Researcher: The target is the chaperone NapD from Sporomusaceae: MAISSMIIQPVTDSISMVSQALSAISGITVHSVSPKQEIIIVVEAASLTQVNEVARTIEVIPGVLGVFPTYITTADEQEDRIS

The starting binder is a nanobody, numbered sequentially along its chain: QVQLVESGGGLVQSGDSLRLSCTASGRTEDLLAIGWYRQAPGKRRELVADIINERIKVYADSVKGRFTISRDNTKDTVYLQMNSLKPEDTAVYYCNAFDLETIQRYWGKGTQVTVSS

Here is the predicted structure of the unmutated complex.
């Protein structure tokens, strides 16, 4: 499992439209809109590879200017599960 | 701004338990992660346990099955229950939090845990 937070930079006046599109993607939670009018999201995915695929999917959403990961960690690759 | 205050450290014997507490104050509504790191003399600071997105718990391999991280639902307090302590757990334990909005990590001042053989 991989967890990431990202800043999504929308085109002016596109926050609502972009937020709706983001919310429809499995594994994405729209956390808030920052004072700088950027969308803060949390991504939960099966792997770091899938986090990267999600980021690339977001980049092509109409109204998205940029995607900036700000936090990345894994629960699976660095640790044993409870046994 | 987020302030983190640790408590609960001390000197104990091998096999004993301790419970550490970390209280977060200030603007805590945007914290993605809150948890514990430790640093032994001459070593790098390492992750011990973390709560991410309010529910996902991550543990270092060296503490799995012995340490448990938990959070108080009505308070901004995170606990580390440390059971079956070993001398190699001797370190300064630091609370850490990551803020989604400021894109910053915040650190407490640390609390010493010393485990004698």
């Amino acid at each position: 499992m991989a967890i990431s937070s990202m800043i999504i930079q929308p085109v002016t006046d596109s926050i609502s439209m972009v937020s709706q599109a983001l919310s429809a993607i499995s594994g994405i939670t729209v956390h808030s809109v920052s004072p700088k009018q950027e969308i803060i999201i949390v991504v939960e995915a099966a792997s770091l590879t899938q986090v990267n695929e999600v980021a690339r999917t977001i980049e092509v959403i109409p109204g998205v200017l940029g995607v900036f990961p700000t936090y990345i960690t894994t629960a699976d690759e660095q640790e044993d599960r409870i046994s | 701004q987020v302030q983190l205050v640790e408590s609960g450290g001390g000197l104990v014997q091998s096999g004993d338990s301790l419970r550490l507490s970390c209280t977060a104050s200030g603007r805590t509504e945007d914290l993605l992660a809150i948890g514990w790191y430790r640093q032994a003399p001459g070593k790098r600071r390492e992750l011990v346990a973390d709560i991410i997105n309010e529910r996902i718990k991550v543990y270092a391999d060296s503490v799995k099955g012995r340490f448990t991280i938990s959070r108080d639902n009505t308070k901004d307090t995170v606990y580390l229950q440390m059971n079956s302590l070993k001398p190699e757990d001797t370190a300064v334990y630091y609370c850490n939090a990551f803020d989604l909005e400021t894109i910053q990590r915040y650190w407490g001042k640390g609390t010493q845990v010393t485990v004698s053989s």

Modeller: All structures and binding effects discussed here are computed predictions, not measurements.

Researcher: The first round makes I56F in the binder's CDR2, with F98Y and I103L in CDR3. What happens?

Modeller: Predicted affinity is higher, and this design becomes the template. Y98 keeps its ring against target Y71, while its added hydroxyl allows hydrogen bonding to target T70, including the backbone. F56 still covers target M1, I3 and E44, and L103 still meets target I7 and T70. The binder shifts, taking its L100 off target V42. The new bonding plausibly helps, but no edit is isolated.

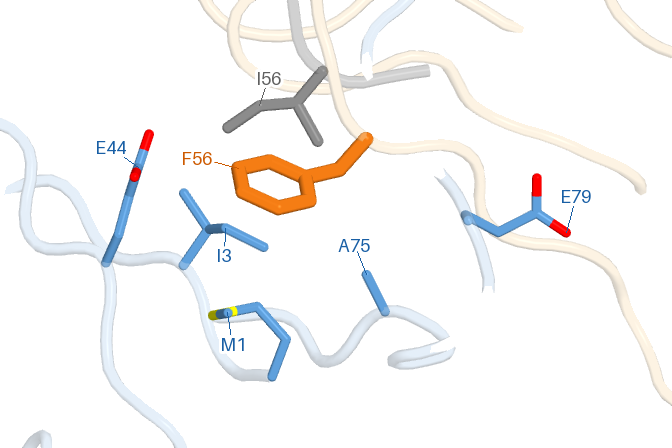
I56F beside target M1, I3 and E44, with the old side chain gray, the new one orange and target residues blue. Each close-up shows one of several predicted models, with close polar atoms joined by dashes; the description keeps to bonds found in a majority of the models.

Researcher: What about L32M, K57M and R105W, one in each CDR?

Modeller: The design ranks far worse, so the template stays. L32 lay against target V42 and Y71, while K57 and R105 only grazed the target. The variant has no reliable placement, leaving it unclear whether the flexible methionines, the bulky tryptophan or the lost positive charges matter.

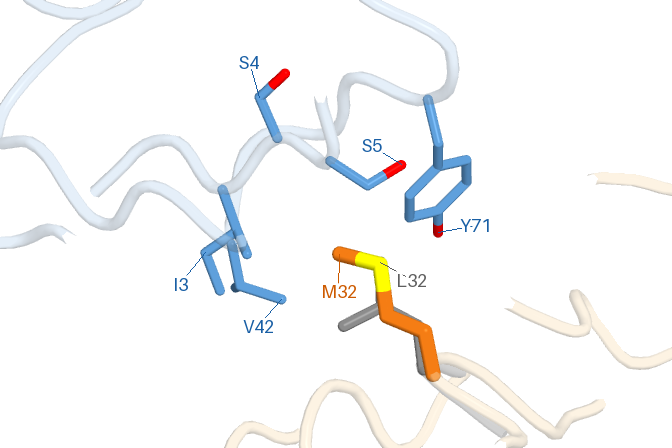
L32M with target S5, V42 and Y71.

Researcher: And D30S, I52T and Q104E?

Modeller: They bring a large predicted loss. In the template, D30 hydrogen-bonds to target H31, I52 makes nonpolar contact with target I3 and T73, and Q104 has no lasting partner. The edits may disturb those interactions, but the new complex is too uncertain to tell.

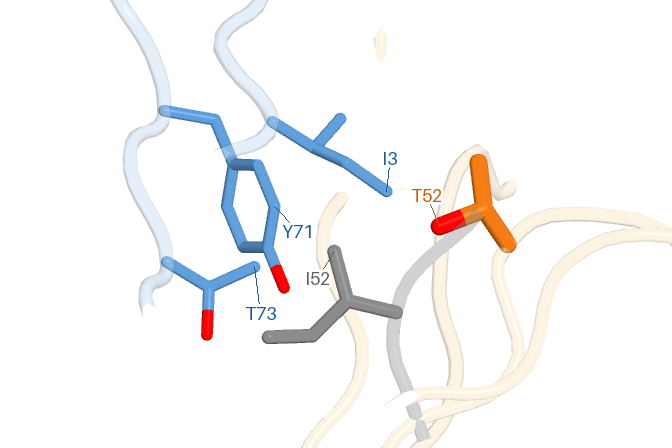
I52T with target I3, Y71 and T73.

Researcher: Suppose D30S and I52T come with N53S instead?

Modeller: Predicted binding is again greatly reduced. The amide of N53, in CDR2, hydrogen-bonded to target E44, and serine has a shorter reach. No dependable structure shows whether that matters, and the edits shared with the previous round could also be responsible.

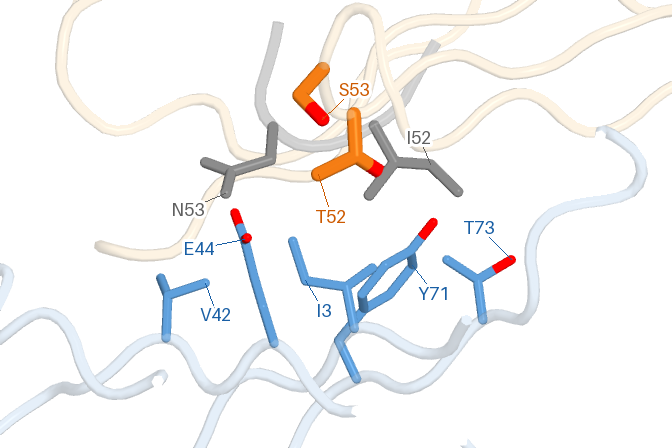
I52T and N53S near target I3, E44 and T73.

Researcher: How do D30E, R55P, F56Y and K57I fare?

Modeller: Predicted affinity is much lower. Proline cannot keep the salt bridge from R55 to target E44, and it constrains the CDR2 backbone. Tyrosine adds a polar group where F56 met target M1 and I3. Either could hurt, though the variant's contacts are unresolved.

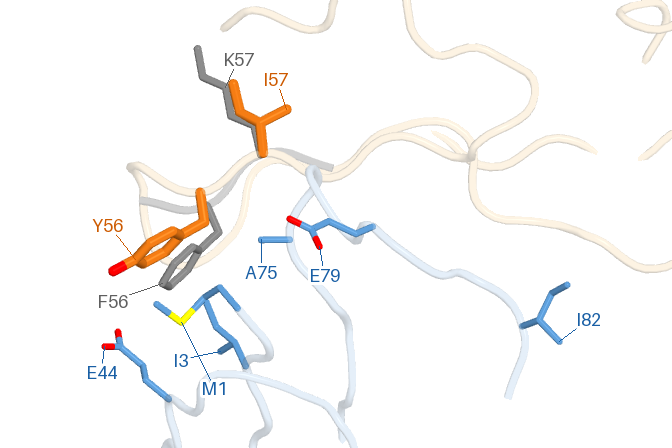
F56Y and K57I among target M1, I3, E44 and A75.

Researcher: What comes of I52V, N53Q, R55Y and R105K?

Modeller: The predicted effect is strongly negative. Valine shortens the side chain facing target I3 and T73, while N53Q and R55Y alter the polar partners of target E44. CDR2 may fit less well as a result, but no trustworthy arrangement emerges to confirm it.

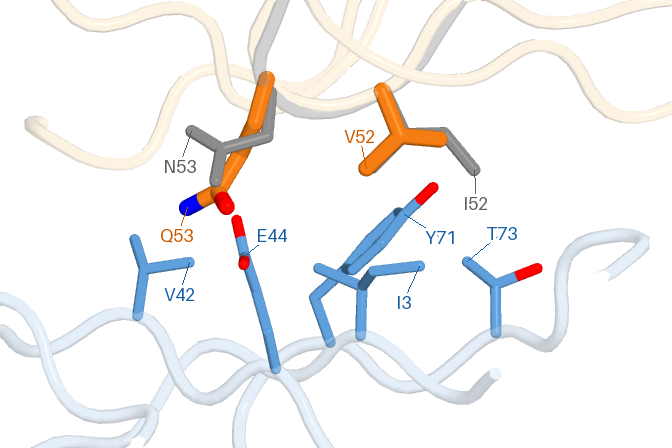
I52V and N53Q overlaid on the template's pose, near target I3, E44 and T73.

Researcher: And I52Y, E54M and R55E, all in CDR2?

Modeller: This ranks far worse, leaving the template as it was. R55E puts a negative charge where arginine paired with the negative target E44, and I52Y brings a large ring toward target I3. Repulsion and crowding are reasonable guesses, since the binder cannot be placed with confidence.

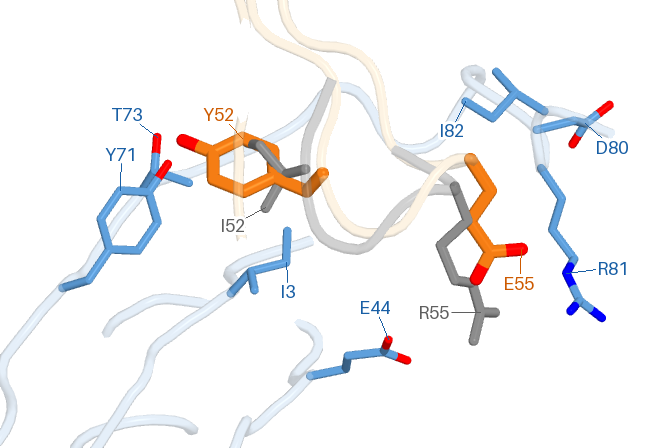
I52Y and R55E superimposed on the template's pose, with target I3, E44 and Y71.

Researcher: What do L31S and A33I in CDR1 do alongside I52T and E54S in CDR2?

Modeller: Predicted binding is improved, and all four enter the template. T52 keeps contact with target I3 and hydrogen-bonds to target E44. S54 bonds to that carboxylate too, replacing a like-charged glutamate that had no steady partner. I33 offers target Y71 a larger nonpolar side chain, and S31 brushes target H31.

The binder shifts, bringing its L47 onto target T73 and its D50 against target I3, with a hydrogen bond to target Y71. Binder D30 loses its bond to target H31, and L32 leaves target V42 and Y71. I52T also appeared in earlier predicted losses, so its value may depend on its neighbours.

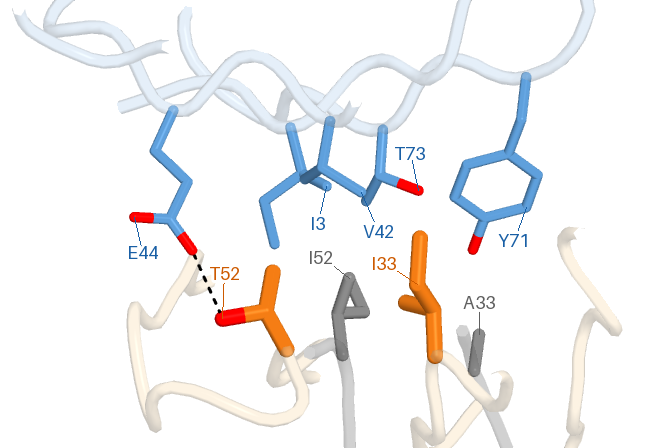
I52T and A33I with target I3, E44 and Y71.

Researcher: From that template, what follows from T52S, V58T and L103N?

Modeller: A large predicted loss. Each edit removes nonpolar surface: T52 touched target I3, V58 lay across target M1, A2, I3, T73 and T74, and L103 met target I7 and T70. Weaker hydrophobic packing is a plausible cause, although the new contacts cannot be established.

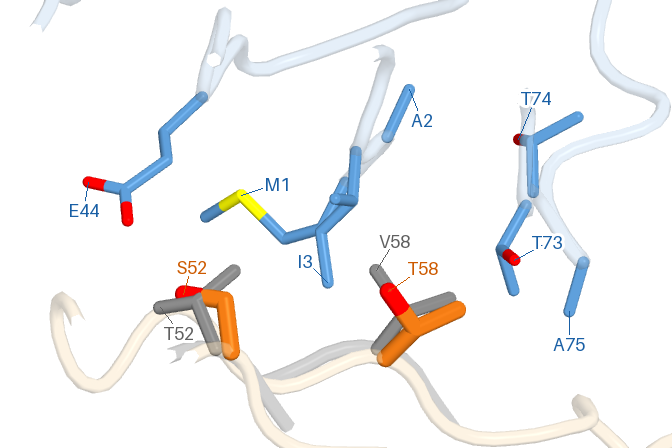
V58T and T52S laid over the template's pose, beside target M1, I3, E44 and T74.

Researcher: How about D30S, T52K and L100A?

Modeller: Predicted affinity is far lower. Lysine might seem a good partner for target E44, but it may be too long for the space T52 occupies beside target I3. Alanine also removes most of the side chain that L100 set against target H31 and V42. No convincing complex separates these explanations.

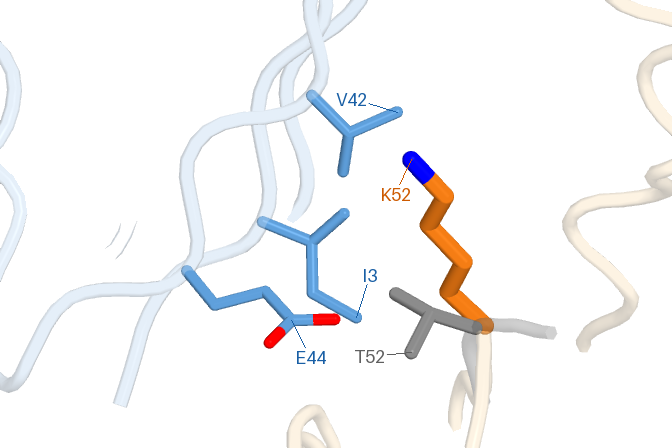
T52K overlaid on the template's pose, with target I3, V42 and E44.

Researcher: What if I33A and T52I restore the starting residues, together with S54D?

Modeller: The design ranks far worse. A33 still touches target Y71, and I52 meets target I3 and T73, but neither I52 nor D54 hydrogen-bonds to target E44. The binder moves, and its L47 and D50 lose interactions with target T73 and, for D50, I3. This suggests that target E44 is better served by neutral hydroxyls here than by a hydrocarbon and another acid.

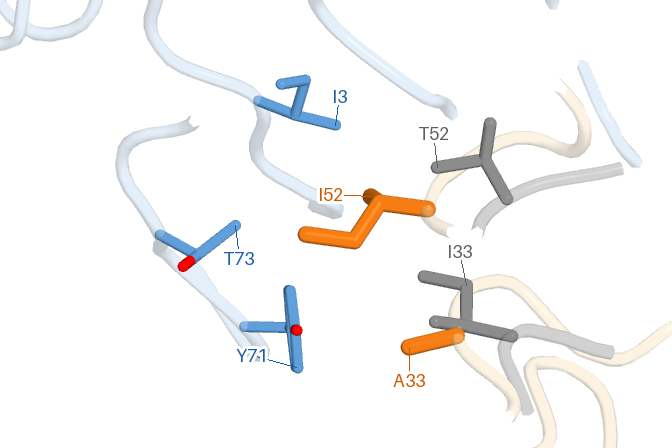
T52I and I33A near target I3, Y71 and T73, with the old binder laid onto the new pose.

Researcher: And D30E, I33G, F56I and Y98F?

Modeller: Predicted binding is sharply reduced. Glycine removes the side chain resting on target Y71, F98 lacks the hydroxyl for bonding to target T70, and I56 replaces a ring that spanned target M1, I3, E44 and A45. Any of these might contribute, and the variant's position is uncertain.

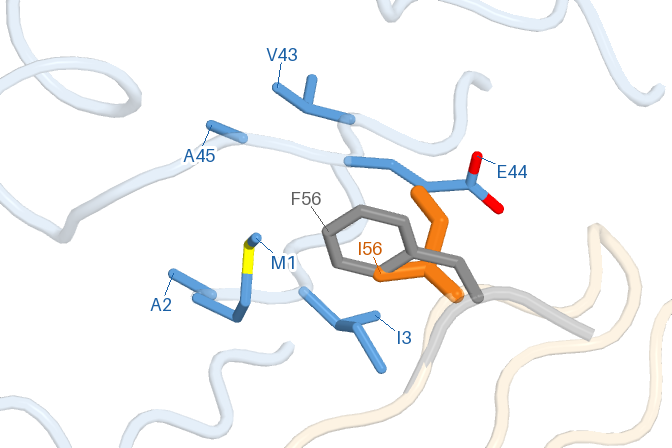
F56I superimposed on the template's pose, with target M1, I3, E44 and A45.

Researcher: What happens when F56I and Y98F come with T52I?

Modeller: The predicted effect is again strongly negative. Along with the ring at binder position 56, the hydroxyls that bonded to target E44 and T70 disappear. Nonpolar contact alone may be insufficient here, though there is no reliable structure to inspect.

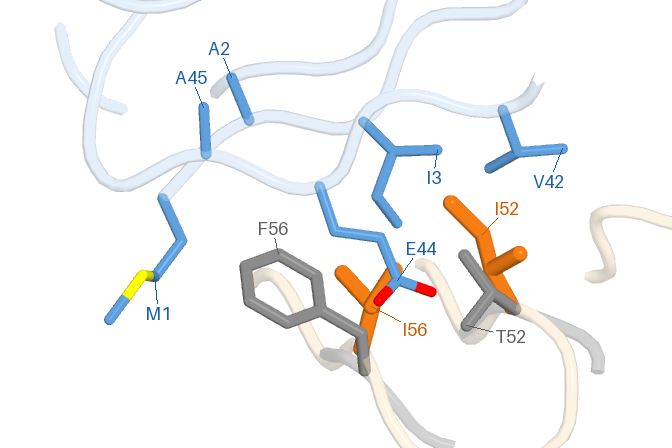
F56I and T52I laid over the template's pose, near target M1, I3 and E44.

Researcher: How does the round with S31L, R55G, V58I and Y98F turn out?

Modeller: Predicted affinity is much lower. F98 stays against target T70 and Y71 but loses the backbone hydrogen bond. I58 extends its reach to target A75, while L31 and G55 have no steady partners. Binder E101 lets go of target H31 as binder D30 and L32 engage it, and I33 reaches target I3. The added contacts apparently do not compensate, and glycine may also loosen CDR2.

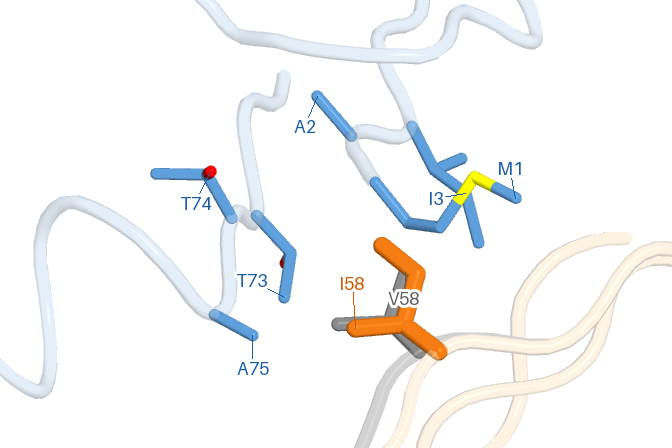
V58I among target M1, I3, T73, T74 and A75.

Researcher: What about S31Y, Y59P and Y98H?

Modeller: They give a large predicted loss. Histidine may not reach the backbone of target T70 as Y98 did. S31 and Y59 only skimmed target H31 and A75, respectively, but added bulk or a proline could distort the binder. With no credible placement, the cause stays open.

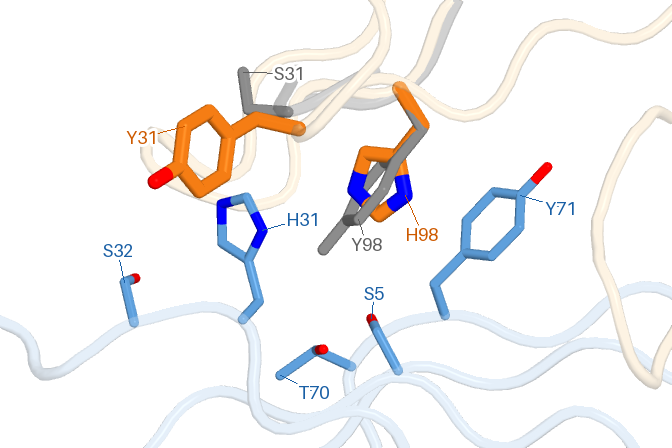
Y98H and S31Y overlaid on the template's pose, beside target H31, T70 and Y71.

Researcher: And D30S, N53S and Q104E together?

Modeller: The design ranks better and becomes the template. S30 just brushes target H31, as aspartate did, and binder positions 53 and 104 have no stable contact before or after, so the contacts do not explain the predicted gain. This design contains every edit from rounds three and four, which suggests that their effect depends on the surrounding sequence.

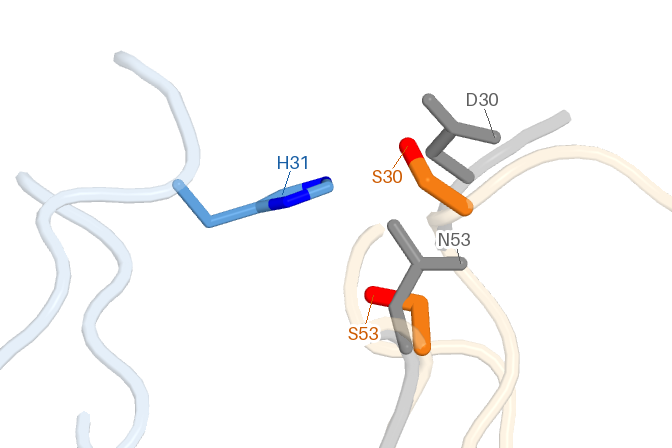
D30S and N53S with target H31.

Researcher: What is the effect of T52S, F56I, Y98H and R105T?

Modeller: Predicted binding is greatly reduced. Each edit shrinks a contacting side chain: T52 and F56 sat against target I3 and E44, Y98 bonded to target T70, and R105 leaned on target Y71. The smaller replacements may leave gaps, but their arrangement is unresolved.

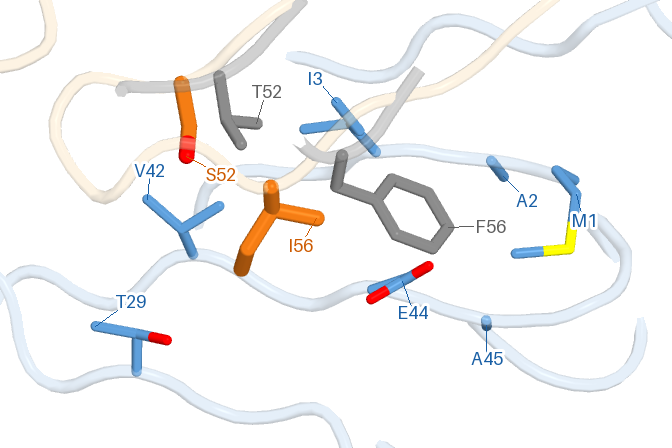
F56I and T52S with target M1, I3, E44 and A45.

Researcher: And I33A, Y98F and R105Q?

Modeller: That ranks far worse, so the template stands. I33, Y98 and R105 all touched target Y71. The edits probably thin the packing around that ring, and they remove the hydroxyl that bonded to target T70. No dependable complex shows which change matters most.

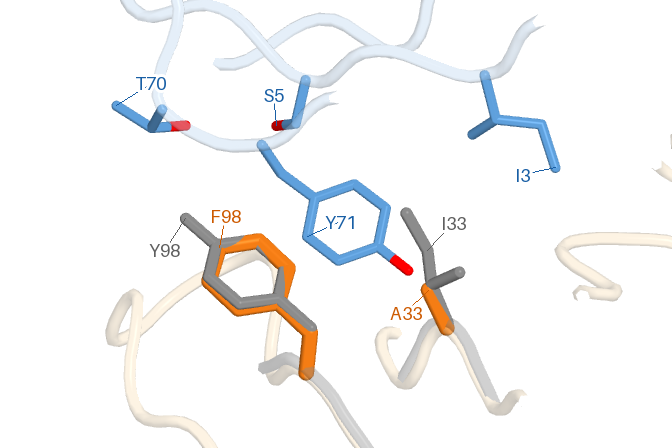
Y98F and I33A superimposed on the template's pose, near target T70 and Y71.

Researcher: Which design is best overall?

Modeller: The template from round sixteen, which ranks far better than the start and has a confidently predicted interface. It carries D30S, L31S, A33I, I52T, N53S, E54S, I56F, F98Y, I103L and Q104E.

Its sequence is: QVQLVESGGGLVQSGDSLRLSCTASGRTESSLIIGWYRQAPGKRRELVADITSSRFKVYADSVKGRFTISRDNTKDTVYLQMNSLKPEDTAVYYCNAYDLETLERYWGKGTQVTVSS

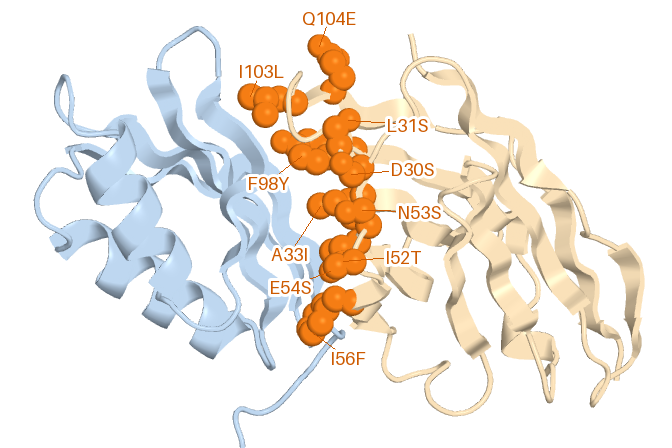
The whole final complex, with the target pale blue, the binder pale orange and side chains that differ from the start as orange spheres.

Researcher: So what does this target want from a binder?

Modeller: The predictions favor nonpolar cover for its strands, combined with well-placed hydroxyls. In CDR2, that means small hydrogen-bond donors, T52 and S54, facing target E44, with aromatic F56 and nonpolar V58 over target M1 and I3. Binder D50 hydrogen-bonds to target Y71 and T73, and framework L47 also rests on the latter.

In CDR3, they favor tyrosine at 98, whose hydroxyl bonds to target T70 while its ring joins binder I33 and R105 around target Y71. Leucines at binder positions 100 and 103 cover target V42 and I7, respectively, and binder E101 bonds to target H31.

They disfavor combinations that strip those hydroxyls, shrink the nonpolar side chains or make them polar, put acids near target E44, or introduce bulky residues at 52 or proline into CDR2. Because the edits always come in groups, each preference is an inference, and an edit found in a predicted loss on one template can be part of a predicted gain on another.